# Editing a nanobody against a HicB-like antitoxin

The target is the HicB-like antitoxin of toxin-antitoxin system domain-containing protein from the Microgenomates group.

Target sequence: MRDMQTRVLDYRIIIEPEKQGKKTVYNAYCPTLGVADWGNSVEAVLKSIKDGIELAIESLVEDGKEVPVDNLKKGIVTTAQVKAPAGAKLTFA

Starting nanobody, numbered sequentially along the chain: EVQLVESGGGLVQPGGSLRLSCAASGFTFRFYQMSWVRQAPGKGLEWVATINHNGANTDYVDSVKGRFTISRDNAKKSLYLQMNSLRAEDTAVYYCAATQLIVLGEPEPKEYRGQGTLVTVSS

The two are predicted to dock like this:
Amino acid sequence: MRDMQTRVLDYRIIIEPEKQGKKTVYNAYCPTLGVADWGNSVEAVLKSIKDGIELAIESLVEDGKEVPVDNLKKGIVTTAQVKAPAGAKLTFA
Amino acid sequence: EVQLVESGGGLVQPGGSLRLSCAASGFTFRFYQMSWVRQAPGKGLEWVATINHNGANTDYVDSVKGRFTISRDNAKKSLYLQMNSLRAEDTAVYYCAATQLIVLGEPEPKEYRGQGTLVTVSS
């Protein structure tokens, strides 16, 4: 019986804190696979969303589908500061 | 034929305990966060508790913290609510709800809700 051939894959995870009264919940999202999760700390949500990503990959494999993978060595994530016109109505994501 | 079937409701005295169950079928249970919501007579829906897909993270409305425990068993495709130290204000129809977290190949997360089970806390 063949054991596991393992390849380590990298995925971007976006984590945003959300205040709910006096506590903070951390929402996590993996855009490449469409996997979401939440937790009460960054460490907690990272641990649980990794499990969700692994389940997503297992499902794709079971269905005979290709597994999308991030290519972090070819991507750049950055920010830019821009000026808003006077009177702009702003909503914070 | 997605089904969420709640059970375990009934009449109980204040200070008592009940354990609610929700049996799920027709969808990939381990891809969903699960919640309990309740509706008291003549009131709107109130969120009670939520548990993420693998049970590692839970959250509760303040009025039930310390008294209620949400849990799940992914092998049995079941959701539970252990309710202790029950009060008259806990009287409600309790609904099991599912919200998809792992959305593979679909444009929008799916959401489901069961038919509910009645909990009455009364002398």

All structures and binding effects described here are computed predictions rather than lab measurements.

## Step 1: Leu101 to Ser

Changing the binder's Leu101 to Ser in CDR3 leaves predicted binding about the same. Leucine rests against target Ala36 and shares a backbone-to-backbone hydrogen bond with it. Serine gives up the packing but keeps the bond, which suggests that the main chain matters more here than the side chain. The parent sequence, meaning the best design so far, keeps leucine.

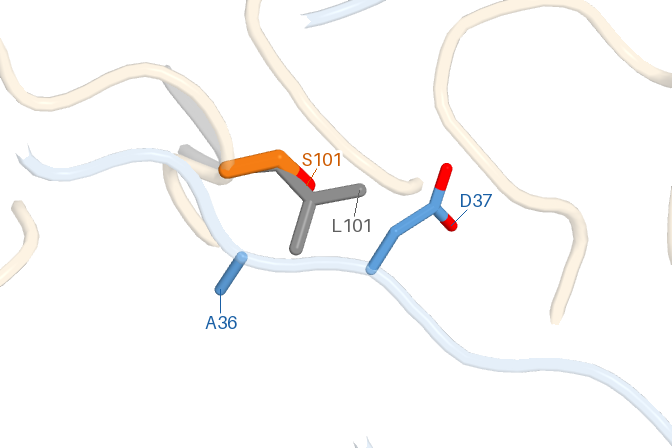
Leu101 to Ser beside target Ala36 and Asp37, with the old side chain gray, the new one orange and target residues blue. The close-ups each come from a single predicted structure, whose polar contacts are dashed; a bond that most other predictions lack is treated as absent in the text.

## Step 2: Thr50 to Tyr

Thr50 to Tyr in CDR2 is predicted to weaken binding greatly. The small threonine sits against target Trp38, and the variant cannot be placed reliably on the target. A tyrosine ring may simply need more room than there is beside the tryptophan. Threonine stays.

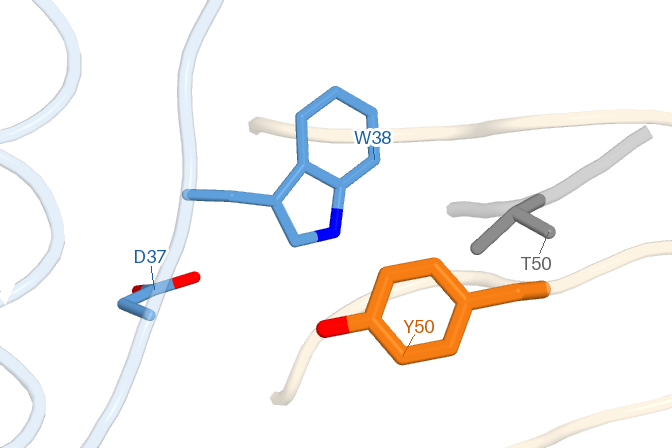
Thr50 to Tyr, with target Asp37 and Trp38.

## Step 3: Asp59 to Gly and Leu104 to Phe

Together, Asp59 to Gly in CDR2 and Leu104 to Phe in CDR3 come out behind in the prediction. In the parent sequence, Asp59 forms a salt bridge with target Lys23 and touches target Trp38, while Leu104 lies against the target's Ala56 and Leu60. The variant's binding geometry is uncertain, so either the missing side chain or the bulkier ring could be responsible. Neither edit is kept.

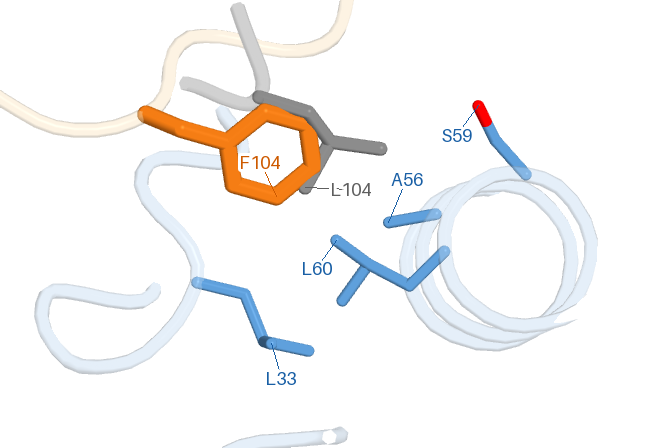
Leu104 to Phe among target Leu33, Ala56, Ser59 and Leu60.

## Step 4: Ile102 to Ser

Ile102 to Ser in CDR3 brings a large predicted loss. Isoleucine nestles between Val35 on a target strand and Gly52, Leu55 and Ala56 on a target helix. There is no dependable model of the new complex, but a small polar side chain would probably leave this nonpolar patch poorly filled. Isoleucine is retained.

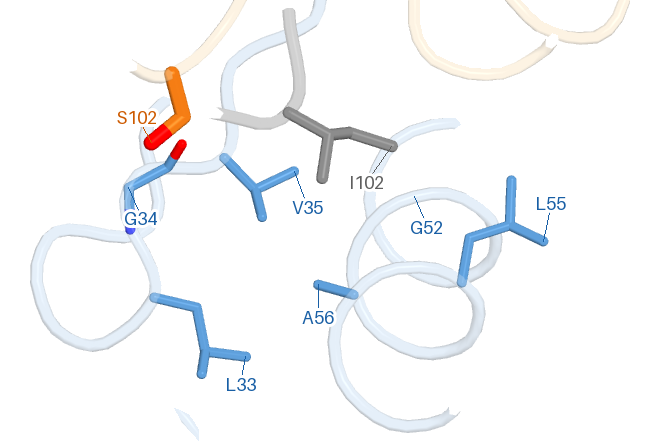
Ile102 to Ser, overlaid on the parent's pose, with target Val35, Gly52, Leu55 and Ala56.

## Step 5: His53 to Leu

His53 to Leu in CDR2 is predicted to strengthen binding. Histidine hydrogen-bonds to the target's Asp37 and Asp51 and touches its Gly52, whereas leucine simply leans on Asp37.

The neighboring binder residues adjust too. Asn52 gains contact with target Asp37 and a hydrogen bond to the target's Trp38 backbone, a bond that Asn57 loses, and Asn54 gains one to target Ser48. Leucine may help by letting the loop settle more favorably. Leu53 enters the parent sequence.

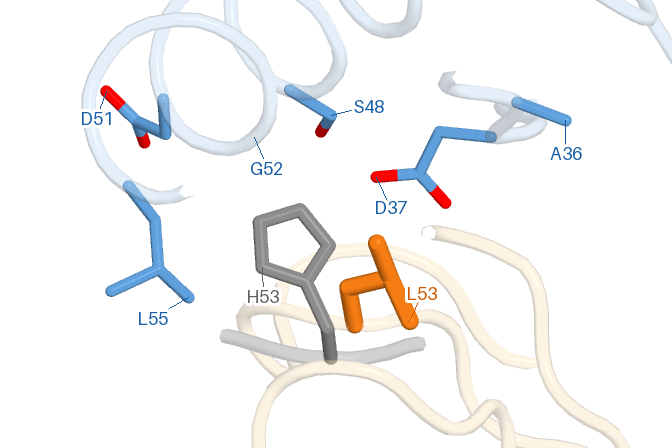
His53 to Leu, with target Asp37, Ser48, Asp51 and Gly52.

## Step 6: Asn54 to Arg

Asn54 to Arg in CDR2 is strongly disfavored by the calculation. Asparagine hydrogen-bonds to both Ser48 and Asp51 on the target helix. Arginine makes a salt bridge with Asp51 but lets go of Ser48. Meanwhile, binder Asn52 and Leu53 lose their packing against target Asp37, and Asn52 loses its bond to the target backbone. The charge pair apparently cannot pay for disturbing the loop, and Asn54 stays.

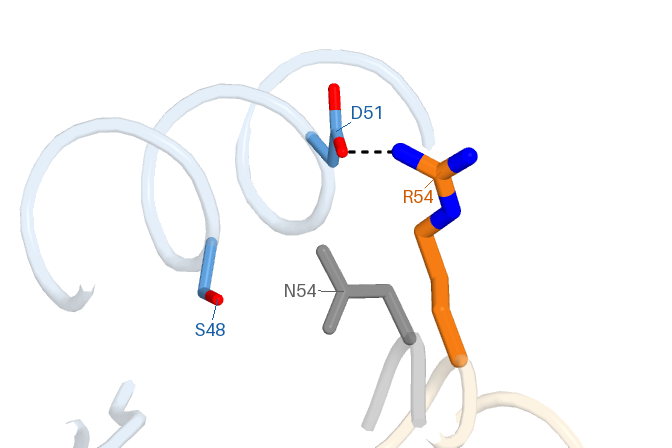
Asn54 to Arg beside target Ser48 and Asp51.

## Step 7: Asn54 to Leu and Ile102 to Asn

Combining Asn54 to Leu with Ile102 to Asn gives a large predicted loss. No trustworthy pose emerges, but both edits look chemically mismatched. Leucine cannot reproduce the hydrogen bonds to target Ser48 and Asp51, and asparagine puts an amide where isoleucine meets target Val35 and Gly52. Their effects cannot be separated, and both are dropped.

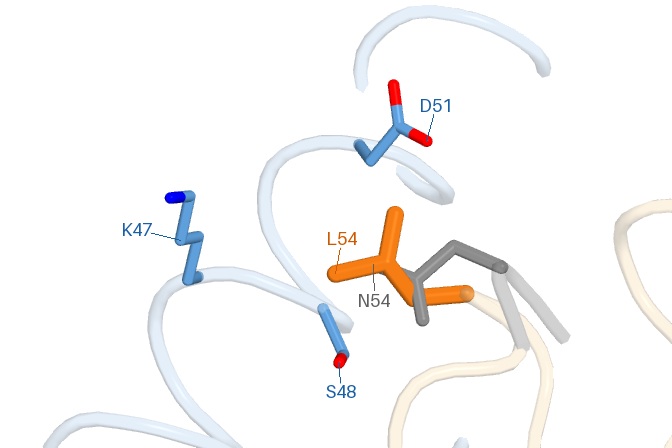
Asn54 to Leu near target Lys47, Ser48 and Asp51.

## Step 8: Gln33 to Glu and Ile102 to Asn

Gln33 to Glu in CDR1, paired with Ile102 to Asn, comes out far behind in the prediction. The binder's Gln33 hydrogen-bonds to target Trp38, and glutamate would bring a charge to that contact. The new contacts are uncertain. Given step 4, a polar residue at binder position 102 could be enough to explain the loss, so this says little about glutamate. The parent sequence is unchanged.

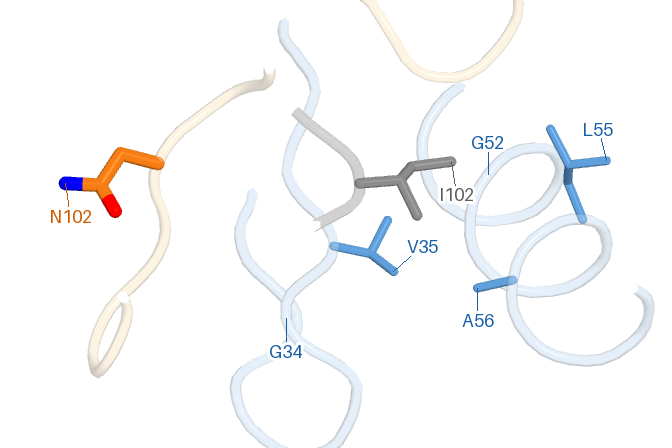
Ile102 to Asn, laid onto the parent's pose, with target Val35, Gly52, Leu55 and Ala56.

## Step 9: Asn52 to Ile and Asp59 to Ser

The CDR2 edits Asn52 to Ile and Asp59 to Ser are predicted to weaken binding sharply. Asn52 hydrogen-bonds to the target's Asp37, Ser48 and Trp38 backbone, a role that an isoleucine side chain cannot fill. Serine also removes the charge that pairs with target Lys23. Either could matter, though the variant has no reliable structure to check, and neither is carried forward.

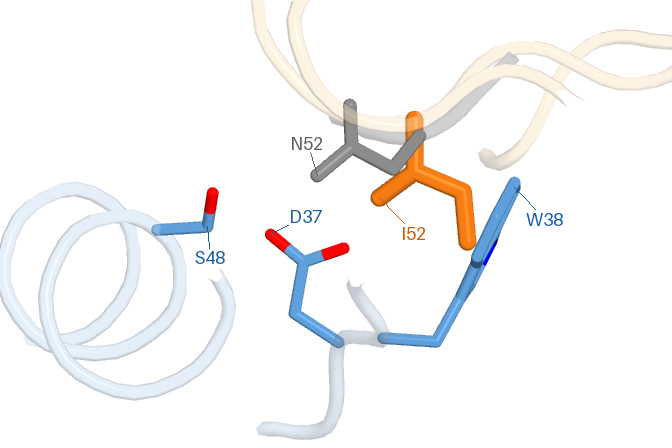
Asn52 to Ile, superimposed on the parent's pose, with target Asp37, Trp38 and Ser48.

## Step 10: Asp59 to Leu and Val103 to Leu

Asp59 to Leu, together with Val103 to Leu in CDR3, yields a predicted gain. Leu59 gives up the salt bridge to target Lys23 and lies against target Val25 as well as Trp38. Leu103 keeps the main-chain hydrogen bond that valine makes with target Gly34. The added nonpolar contact is a plausible cause, although neither edit is tested alone. Both join the parent sequence.

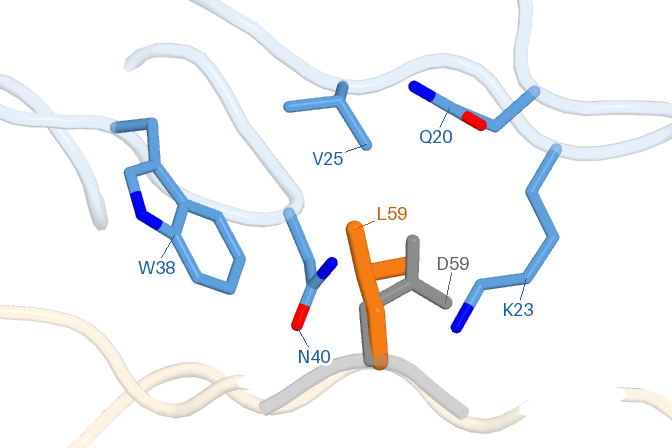
Asp59 to Leu, with target Lys23, Val25 and Trp38.

## Step 11: Ile102 to Leu

The calculation strongly disfavors Ile102 to Leu. In the current parent sequence, isoleucine touches target Val35 and Gly52. Leucine keeps Val35 but meets the target's Leu55 and Ala56 in place of Gly52. These contacts do not readily explain so large a loss. Since the two residues are isomers, the site probably cares where the side chain branches. Ile102 remains.

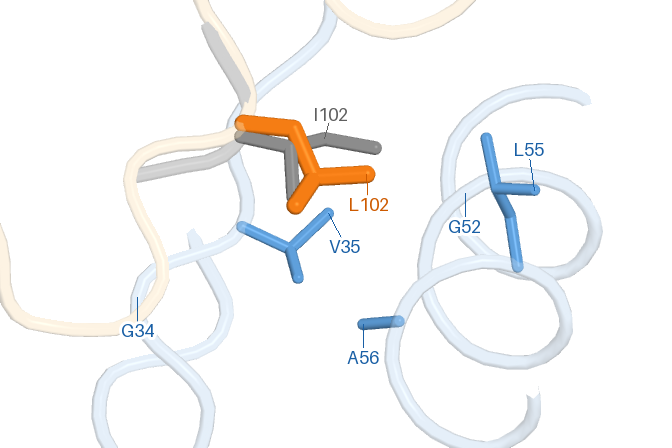
Ile102 to Leu amid target Val35, Gly52, Leu55 and Ala56.

## Step 12: Gln33 to Ala and Ile102 to Ser

With Gln33 to Ala and Ile102 to Ser, the predicted loss is large. Alanine loses the hydrogen bond to target Trp38 and only grazes it. Serine still touches target Val35 and bonds to the target's Ala36 backbone, but no longer reaches its Gly52. Binder Leu101 also loses its main-chain bond to Ala36, and Leu104 comes away from target Ala56, suggesting a wider disturbance of CDR3. Both edits are set aside.

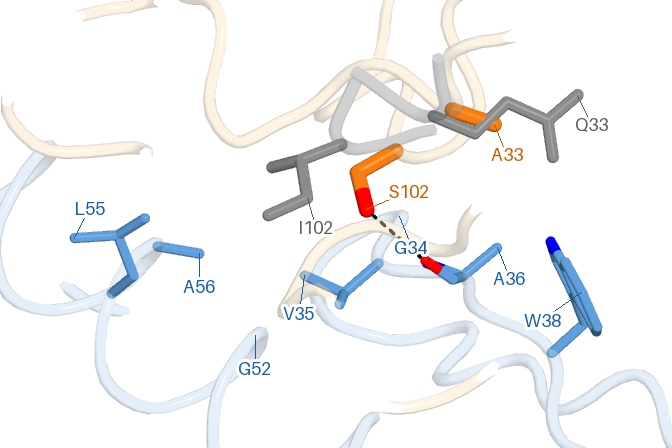
Ile102 to Ser and Gln33 to Ala, with target Val35, Ala36, Trp38 and Gly52.

## Step 13: Asn52 to Gln

On its own, Asn52 to Gln is predicted to weaken binding severely. Glutamine offers the same amide on a chain one carbon longer, yet the variant finds no convincing placement. The hydrogen bonds to the target's Asp37, Ser48 and Trp38 backbone probably depend on asparagine's exact reach. Asn52 is kept.

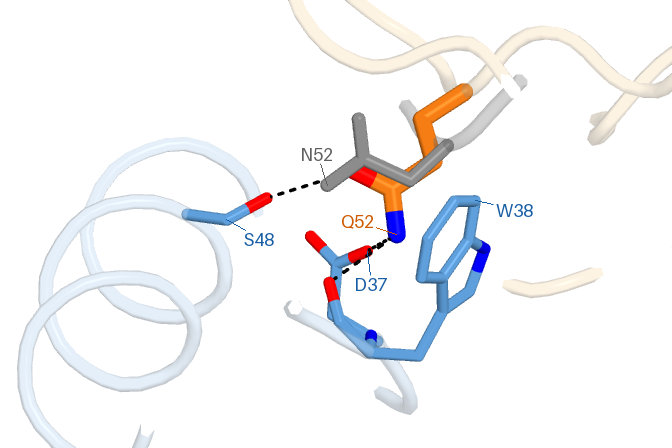
Asn52 to Gln beside target Asp37, Trp38 and Ser48.

## Step 14: Asn54 to His and Leu103 to His

Asn54 to His plus Leu103 to His falls far behind in the prediction. His54 loses the hydrogen bonds to target Ser48 and Asp51 and merely brushes the latter. Binder Leu53 loses its hold on target Asp37, and Asn52 its bond to the target backbone. His103 keeps the main-chain bond to target Gly34 and adds packing there and on target Tyr29. That makes position 54 the likelier culprit, without proving it. Neither edit is adopted.

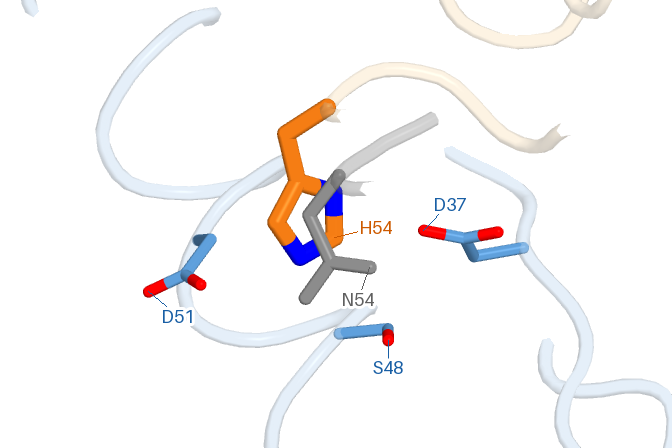
Asn54 to His, with target Asp37, Ser48 and Asp51.

## Step 15: Phe31 to Trp and Leu59 to Tyr

Phe31 to Trp in CDR1 and Leu59 to Tyr are jointly disfavored by the calculation. Either ring at binder position 31 contacts target Leu55. Tyr59 stays on target Trp38 but trades the target's nonpolar Val25 for its polar Gln20. Several CDR2 hydrogen bonds also shift, including the loss of one from the Leu53 backbone to target Asp37. A poorer CDR2 fit may be the cost, though either edit could contribute. The parent sequence stands.

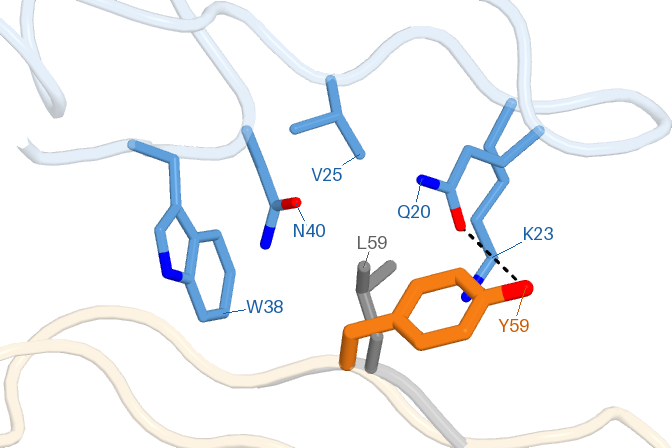
Leu59 to Tyr near target Gln20, Val25 and Trp38.

## Step 16: Leu53 to Lys

Leu53 to Lys produces a predicted loss. Lysine forms a salt bridge with target Asp37 and a hydrogen bond to the target's Ala36 backbone. However, leucine's packing and main-chain bond to Asp37 disappear, and the bond to the target's Trp38 backbone passes from binder Asn52 back to Asn57. As in step 6, a new charge pair seems worth less than the arrangement it displaces. Leucine stays.

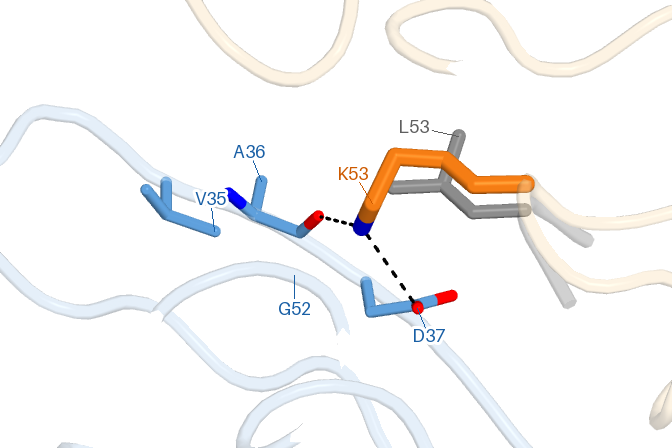
Leu53 to Lys, with target Ala36 and Asp37.

## Step 17: Gln33 to Thr and Leu103 to Thr

Gln33 to Thr with Leu103 to Thr comes out ahead in the prediction. Thr33 preserves a hydrogen bond to target Trp38 using a shorter side chain. Thr103 keeps the main-chain bond to target Gly34 and adds one from its hydroxyl to that residue's backbone. Elsewhere, the backbone of binder Thr58 gains a bond to target Asn40, while Asn54 loses its packing against target Ser48. The new hydrogen bonds may explain the gain, but the credit belongs to the pair, and both are carried forward.

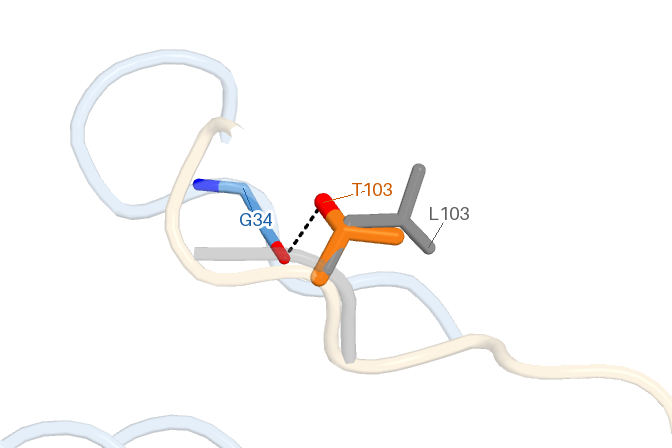
Leu103 to Thr beside target Gly34.

## Step 18: Leu53 to Phe

Leu53 to Phe is predicted to weaken binding. The ring spreads across the target's Asp37, Asp51, Gly52 and Leu55, but the main-chain bond to Asp37 goes. Binder Asn52 also loses its bonds to target Ser48 and the Trp38 backbone. The broader contact appears to come at the neighbor's expense, and the edit is not kept.

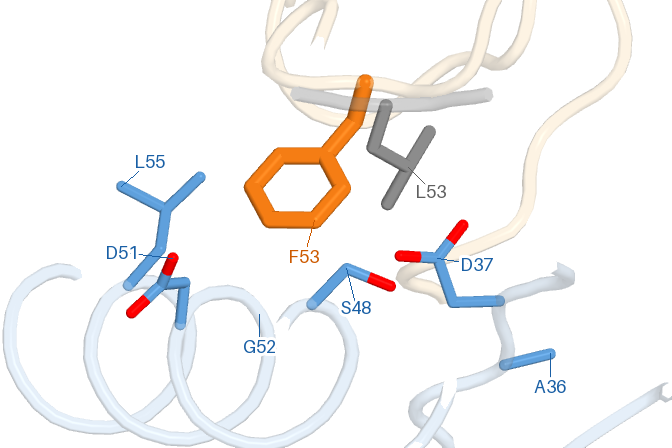
Leu53 to Phe among target Asp37, Asp51, Gly52 and Leu55.

## Step 19: Leu53 to His

Leu53 to His, which restores the starting residue, gives a large predicted loss. Histidine again hydrogen-bonds to target Asp37 and Asp51, and also bonds to the backbone of target Gly52. Binder Asn52, however, loses its packing against Asp37 and its bonds to target Ser48 and the Trp38 backbone. This echoes step 5 and supports the idea that position 53 acts partly through Asn52. Leucine is retained.

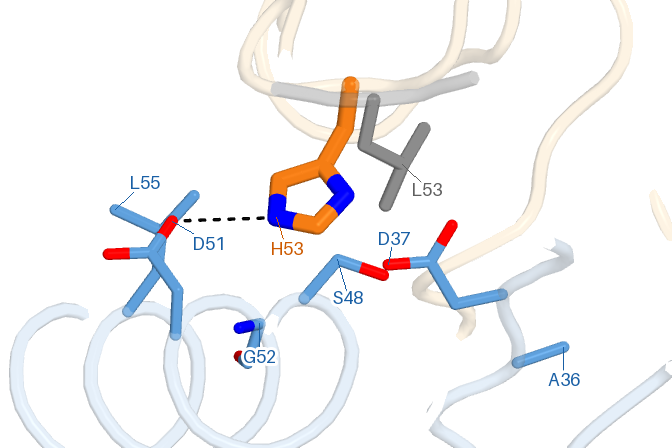
Leu53 to His, with target Asp37, Ser48, Asp51 and Gly52.

## The final design and what the target wants

The best design is the one from step 17, which comes out far ahead of the start in the prediction. Its net edits are Gln33 to Thr, His53 to Leu, Asp59 to Leu and Val103 to Thr, and its interface is modeled with confidence.

Final sequence: EVQLVESGGGLVQPGGSLRLSCAASGFTFRFYTMSWVRQAPGKGLEWVATINLNGANTLYVDSVKGRFTISRDNAKKSLYLQMNSLRAEDTAVYYCAATQLITLGEPEPKEYRGQGTLVTVSS

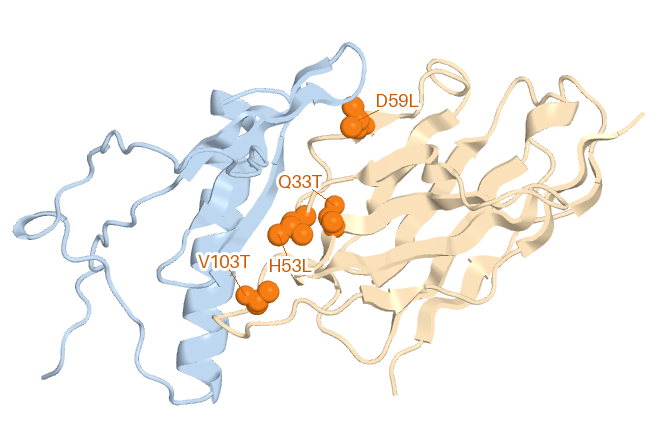
The whole final complex, with the target pale blue, the binder pale orange and side chains that differ from the start as orange spheres.

The predictions favor a binder that holds the target strand from Gly34 to Gly39 and the nearby helix, mainly through CDR2 and CDR3. In CDR2, they favor short amides at Asn52 and Asn54, which together hydrogen-bond to the target's Trp38 backbone, Ser48 and Asp51. Between them, leucine is preferred over histidine, lysine or phenylalanine. Around target Trp38, they favor a small Thr50 and, on the evidence of paired edits only, a hydrogen-bonding Thr33 and an aliphatic Leu59.

In CDR3, the predictions favor isoleucine specifically at position 102, against target Val35 and Gly52. Binder positions 101 and 103 pair with the target backbone. Position 101 tolerates serine, and threonine at 103 offers an extra hydrogen bond.

The calculation disfavors a bulky ring at binder position 50, a polar or differently branched residue at 102, and longer side chains at 52 or 54. It also disfavors new salt bridges or broader packing in CDR2 when they come at the cost of the contacts around Asn52.